# Engineering a minibinder against a cystatin domain

The target is a cystatin domain from Pentapetalae.

Target sequence: MLCDGICGIPGGWQPITNLKDPHVVEIAEFAVTQHNKVAKENLKFESVIKGETQVVAGMNYKLVLAAKDGEAENNYEAVVWEKAWLGYRNLTSFKIVHS

Starting binder sequence: DEEERLLIELFRMIFERELIRRLLRERGLPEYRVSVRKDGGNAIVTLRLDDGNEVIRRAPFKAFRKSPELRRKAPLAVAIDIIEEAAAKRAASQ

Backbone model:
């Protein structure tokens, strides 16, 4: 049985079916903004390339996103933990993805 | 409204799923009652344990309105959040 967050075992990573979902984009934008604050950078969010969610006590989003660093576009992996019903978000990981 | 009513029913139904009933048993919480009600712009989810303790979560409807992705996953996520707190309360009183 395939599921979109209600499946056999909580804690499994599930692909995001619609990368254009407004909340997914909002999480990606948050990740870039928060990273810029912490790292003192000026990355410009471009798009979400792929992503997964993990249902825990809340939601983990693991996203691969494109963002510009000056003229160069790079891919980054961001992990955000969220409890949307509390208005809580935390960027837990942000790193460049080399290819 | 109709979307709010449907979301409330989904919050109720998640606790009827065998996955969730099994999780509650594994956490030492086999006896419980769930209520979900609307209070203004929020769904109020209450898990009442057999020792009289309660765990409550407020879930604003607006947090879910614009995201089918989040609406689809929120009932499970909220349920796990409630269950983890309930388990911690039970352990603290042991």
């Amino acid at each position: 049985m395939l599921c979109d967050g209600i499946c056999g075992i909580p804690g499994g990573w599930q692909p995001i079916t619609n990368l254009k979902d407004p909340h997914v984009v909002e999480i990606a934008e948050f990740a870039v903004t928060q990273h810029n604050k912490v790292a003192k950078e000026n990355l410009k969010f471009e798009s979400v390339i792929k992503g997964e969610t993990q249902v825990v006590a809340g939601m983990n989003y693991k996203l691969v996103l494109a963002a510009k660093d000056g003229e160069a576009e790079n891919n980054y992996e961001a992990v955000v933990w969220e409890k949307a019903w509390l208005g809580y978000r935390n960027l837990t990981s942000f790193k460049i993805v080399h290819s | 409204d109709e979307e709010e009513r449907l979301l409330i029913e989904l919050f109720r139904m998640i606790f009827e799923r065998e996955l969730i009933r099994r999780l509650l048993r594994e956490r030492g919480l086999p006896e419980y009652r769930v209520s979900v009600r609307k209070d203004g712009g929020n769904a109020i989810v209450t898990l009442r344990l057999d020792d009289g303790n309660e765990v409550i979560r407020r879930a604003p409807f607006k947090a879910f309105r614009k995201s089918p992705e989040l609406r689809r996953k929120a009932p499970l996520a909220v349920a796990i959040d409630i269950i983890e707190e309930a388990a911690a309360k039970r352990a603290a009183s042991q």

All structures here are computer models, and every effect on binding is predicted from them rather than measured.

## Round 1: Arg27Tyr + Glu69Phe + Ala87Leu

The first variant carries Arg27Tyr + Glu69Phe + Ala87Leu, and it is predicted to bind more loosely than the starting design, which remains the reference. In binder helix 3, Glu69 makes a backbone hydrogen bond with target Asp21. Phenylalanine lies instead against target Thr53, Met59 and Tyr61, and binder Lys73 loses its hydrogen bond to Thr53. The other new side chains only graze the target. Added nonpolar contact may not repay the lost polar bonds.

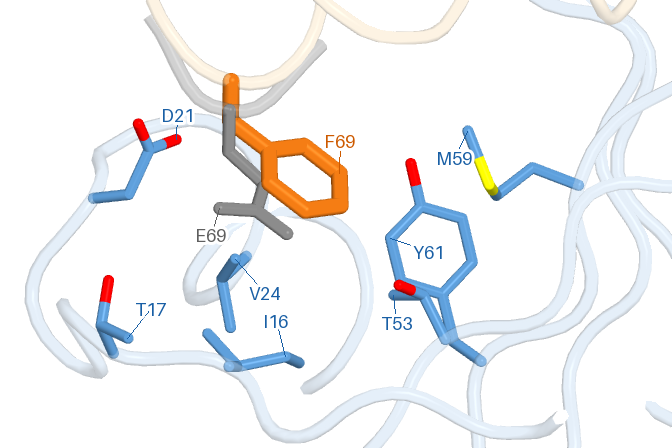
Glu69Phe, with the old side chain in gray, the new in orange, and target residues including Asp21, Thr53, Met59 and Tyr61 in blue. Dashes in these pictures mark polar contacts in a single prediction; some don't hold up in repeat predictions, and the text doesn't count them.

## Round 2: Leu76Met

The Leu76Met variant gains predicted affinity and becomes the reference. Leucine at this helix 3 position rests against target Val55, while methionine reaches both Val55 and Pro10. Its flexible, unbranched chain may fit this nonpolar patch better in the present design.

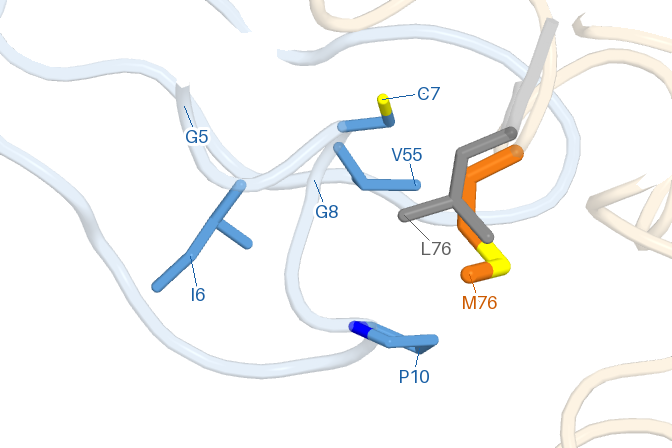
Leu76Met near target Ile6, Pro10 and Val55.

## Round 3: Glu69Asn

Modelled binding after Glu69Asn is weaker, so glutamate stays. Besides its backbone hydrogen bond, Glu69 lies against target Ile16, Asp21 and Val24. Asparagine loses the bond and only brushes target Asp21 and Thr53, which suggests that a shorter, neutral side chain cannot hold this part of the helix in place.

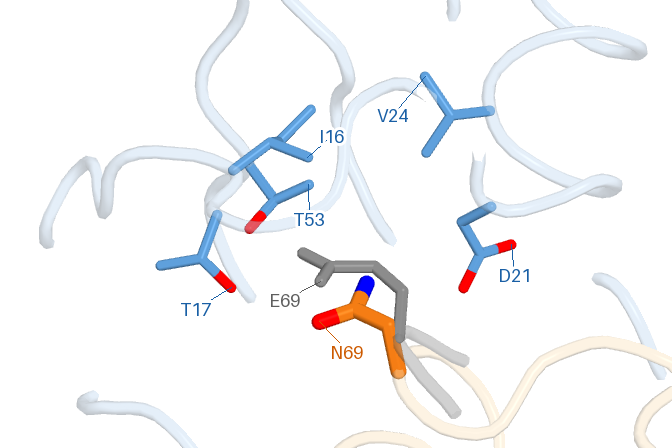
Glu69Asn near target Ile16, Asp21, Val24 and Thr53.

## Round 4: Leu6Glu + Met76Leu

Next comes Leu6Glu + Met76Leu, which gives a looser predicted binder and is set aside. Glu6 in helix 1 gives up a faint contact with target Met1. The restored Leu76 touches target Ile6, Pro10 and Val55. The outcome agrees with round 2, although either mutation could be responsible, and reaching Pro10 is evidently not unique to methionine.

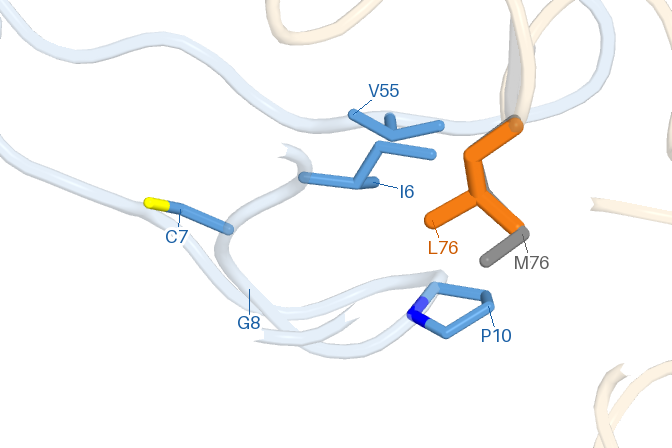
Met76Leu beside target Ile6, Pro10 and Val55.

## Round 5: Ser67Tyr

The Ser67Tyr variant loses predicted affinity and is dropped. Ser67, in a binder loop, hydrogen-bonds to target Asp21. Tyrosine trades that bond for broad contact with target Asp21, His23, Val24 and Tyr61. Meanwhile, binder Glu69 lets go of Asp21, and binder Leu70 of His23. The large ring probably makes its contacts by displacing its neighbours.

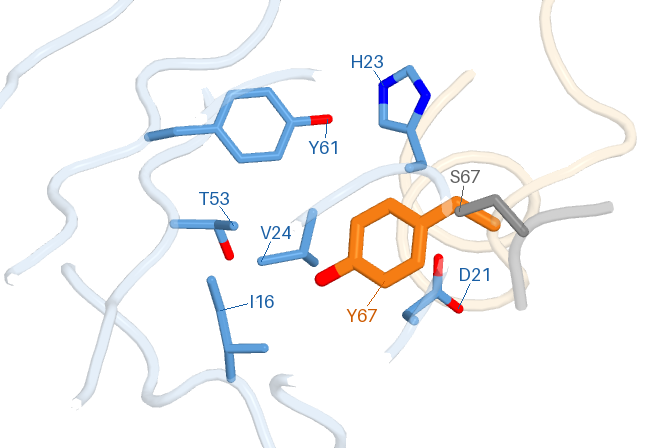
Ser67Tyr among target Asp21, His23, Val24 and Tyr61.

## Round 6: Val78Tyr

Computed binding after Val78Tyr is about the same, and the reference is unchanged. Both side chains lean from helix 3 onto target Trp85, and the larger ring finds no additional partner.

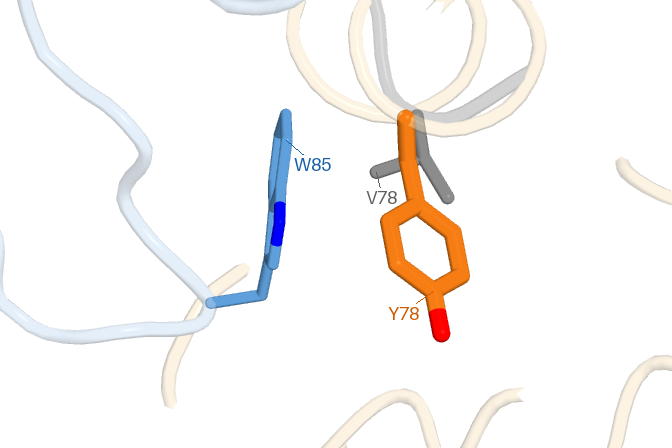
Val78Tyr beside target Trp85.

## Round 7: Met13Leu + Leu70Arg

With Met13Leu + Leu70Arg, the binder is predicted to be far looser, and neither mutation is kept. Binder position 13 only skims target Leu2 in either form. Leu70 in helix 3 sits against target His23 and Ala84. Arginine keeps these contacts, hydrogen-bonds to His23 and forms a salt bridge with target Glu82, but also approaches the like charge of target Arg89. The binder shifts, and its Glu69 leaves target Asp21. Repulsion and displacement plausibly outweigh the new bonds.

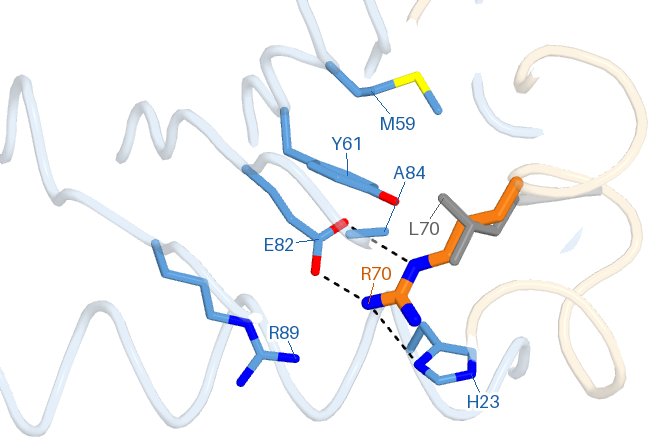
Leu70Arg among target His23, Glu82, Ala84 and Arg89.

## Round 8: Arg57Val + Val78Met + Ile80Gly

The Arg57Val + Val78Met + Ile80Gly variant suffers a large loss of predicted affinity and is discarded. Binder position 57 stays peripheral, and Met78 still meets target Trp85. Ile80 in helix 3, however, covers target Pro10, Val56 and Ala57, a patch that glycine hardly reaches. Binder Asp81 also loses its hydrogen bond to Trp85. Glycine removes nonpolar surface and tends to destabilize helices, making it the likeliest cause, though it is not tested alone.

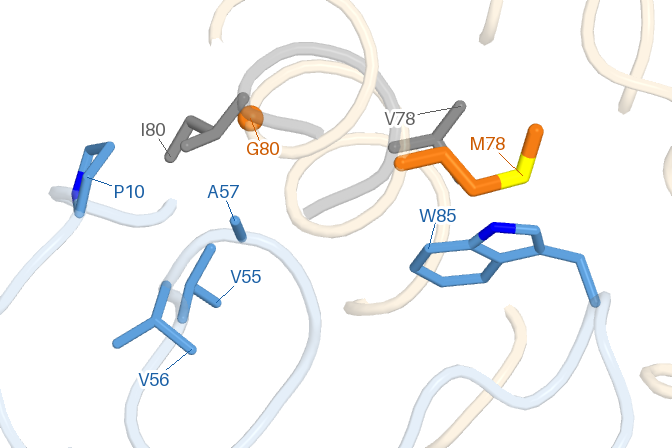
Ile80Gly and Val78Met with target Pro10, Val56, Ala57 and Trp85.

## Round 9: Leu19Met + Ser67Asn + Ala77Leu

Predicted binding after Leu19Met + Ser67Asn + Ala77Leu is far weaker, and the reference stands. The variant cannot be placed reliably on the target, so only the old contacts offer clues. Leu19 touches target Pro10, Ser67 bonds to target Asp21, and Ala77 nestles against target Gly58, Met59 and Trp85. Leucine may be too large for alanine's niche, but the other mutations could contribute.

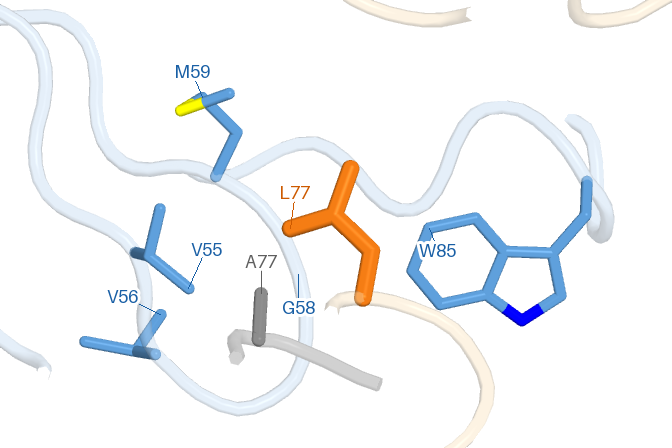
Ala77Leu with target Gly58, Met59 and Trp85.

## Round 10: Arg72Phe + Val78Ile

The pair under evaluation is Arg72Phe + Val78Ile, and the result is expected to bind about as tightly as the reference, which is retained. Binder position 72 makes only glancing contacts before and after. Ile78 preserves the contact with target Trp85, again suggesting a tolerant position.

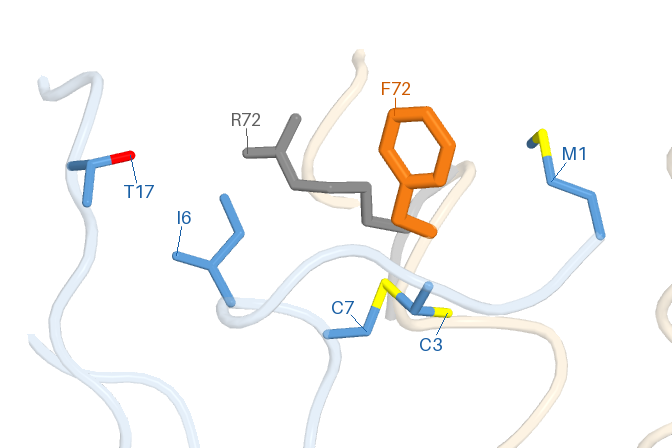
Arg72Phe near target Ile6, Cys7 and Thr17.

## Round 11: Leu19Ser + Ile80Val

The Leu19Ser + Ile80Val variant gains computed affinity and becomes the reference. In helix 2, serine gives up leucine's contact with target Pro10, but hydrogen-bonds to the backbone of target Gly8 and touches Ile9. Valine, unlike the earlier glycine, still covers the nonpolar patch, here at target Pro10, Val55 and Val56. The gain could come from the new bond, the adjusted packing or both.

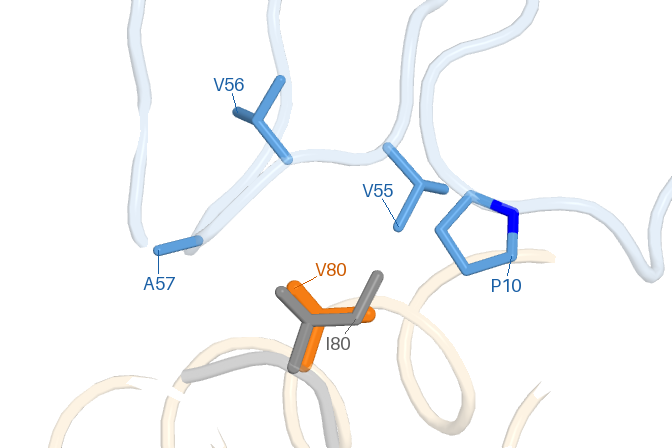
Ile80Val with target Pro10, Val55, Val56 and Ala57.

## Round 12: Lys66Leu + Ala74Thr + Pro75Ala

Modelled binding after Lys66Leu + Ala74Thr + Pro75Ala is far stronger, and all three mutations enter the reference. The loop residue Lys66 scarcely reaches target Pro22, whereas leucine settles against target His23. Ala74 only grazes target Met59, whereas threonine engages target Trp85. Binder Glu69 also switches its hydrogen bonding from target Asp21 to Thr17.

Binder position 75 has no lasting target contact in either form, but proline interrupts helical hydrogen bonding, so alanine may steady helix 3. The individual contributions cannot be separated.

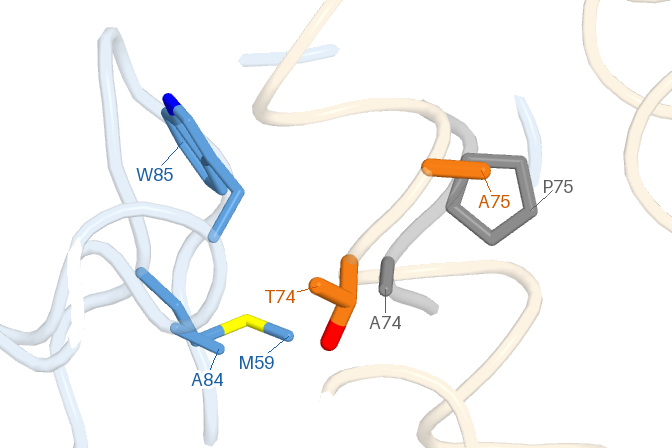
Ala74Thr and Pro75Ala with target Met59, Ala84 and Trp85.

## Round 13: Arg17Phe + Asp81Trp

Introducing Arg17Phe + Asp81Trp gives a binder predicted to be about as tight as the reference, and the pair is not adopted. Phenylalanine forfeits the loop arginine's salt bridge to target Asp4 and hydrogen bond to the target Leu2 backbone. Tryptophan forfeits the salt bridge to target Lys83 but adds contact with target Leu86. Elsewhere, binder Ser19 loses its bond to target Gly8, while binder Ala63 meets target Ala84 and Trp85. New packing may offset the polar losses.

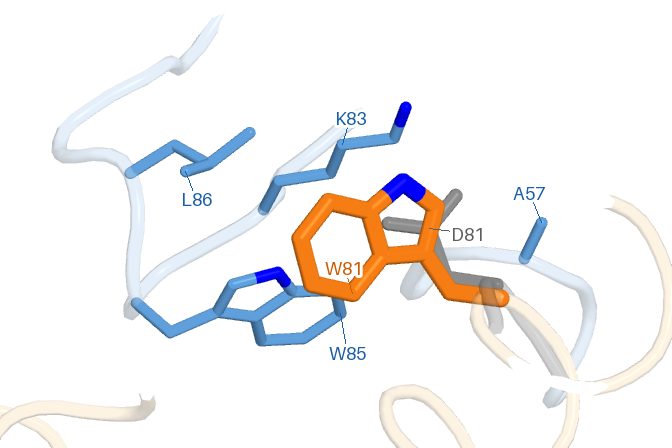
Asp81Trp among target Ala57, Lys83, Trp85 and Leu86.

## Round 14: Met76Leu

The Met76Leu variant roughly keeps its predicted affinity, and methionine remains in the reference. Methionine now touches target Gly8 and Val55, while leucine touches Pro10 and Val55. The advantage seen in round 2 seems to depend on the surrounding design, and the contacts do not show why.

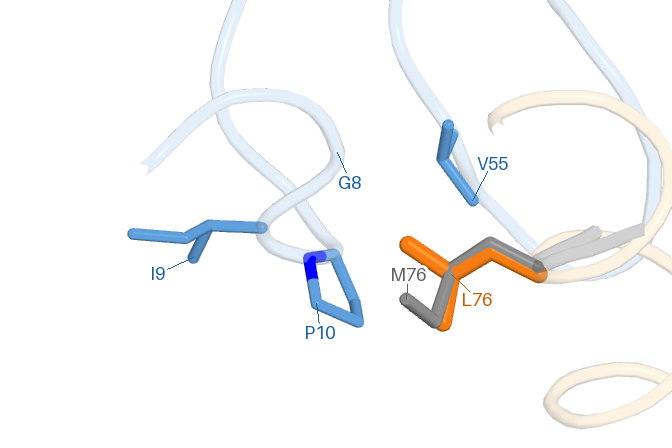
Met76Leu near target Gly8, Pro10 and Val55.

## Round 15: Ser19Tyr + Asp81Val

Computed binding after Ser19Tyr + Asp81Val is weaker, so neither is carried forward. Tyrosine rests on target Ile9 without bonding to Gly8. Valine keeps contact with target Ala57 and Trp85 but cannot pair with Lys83. The same bonds vanish without net cost in round 13, so the difference may be that less new packing compensates here.

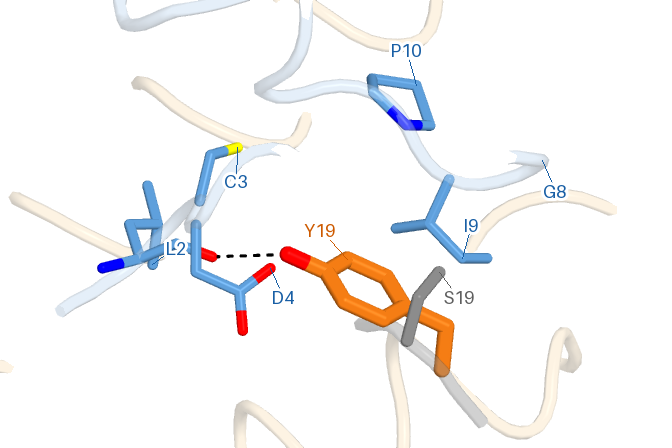
Ser19Tyr near target Gly8, Ile9 and Pro10.

## Round 16: Glu84Thr

The mutation evaluated is Glu84Thr, and the resulting binder is predicted to be about as tight as the reference, which stays. Both side chains only brush target Ala57, consistent with a helix 3 position at the rim of the interface.

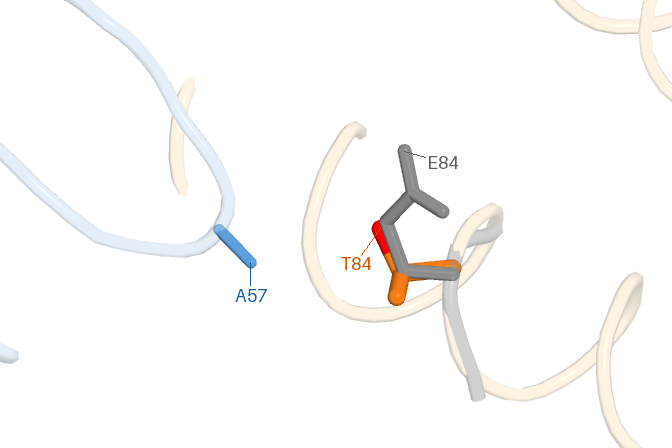
Glu84Thr beside target Ala57.

## The resulting design

The best design emerges in round 12 and is predicted to bind far more strongly than the start. It carries Leu19Ser + Lys66Leu + Ala74Thr + Pro75Ala + Leu76Met + Ile80Val.

Final binder sequence: DEEERLLIELFRMIFERESIRRLLRERGLPEYRVSVRKDGGNAIVTLRLDDGNEVIRRAPFKAFRLSPELRRKTAMAVAVDIIEEAAAKRAASQ

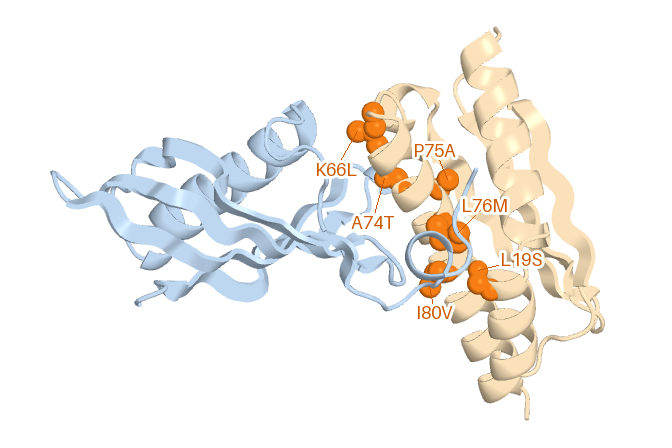
The final complex, with the target in pale blue, the binder in pale orange and side chains that differ from the start as orange spheres.

## What this target wants from a binder

The predictions favor an interface carried by binder helix 3, with side chains of modest size. Methionine or leucine at 76 and valine at 80 cover the target's nonpolar surface around Pro10, Val55 and Val56. Binder Thr74, Ala77, Val78 and Asp81 gather around target Trp85, with room for larger residues at 78 but probably not at 77. Leucines at binder positions 66 and 70 suit target His23, and alanine may serve better than proline at 75.

Polar contacts border this core in the favored design: binder Ser67 bonds to target Asp21, Glu69 to target Thr17, and Lys73 to target Thr53. The bonds made by binder Arg17, Ser19 and Asp81 appear replaceable when other packing compensates, and binder positions 72 and 84 tolerate the changes tried.

The predictions argue against a bulky ring at binder position 67 and asparagine at 69. Less directly, because the evidence comes from combined mutations, they also disfavor phenylalanine at 69, arginine at 70, leucine at 77 and glycine at 80.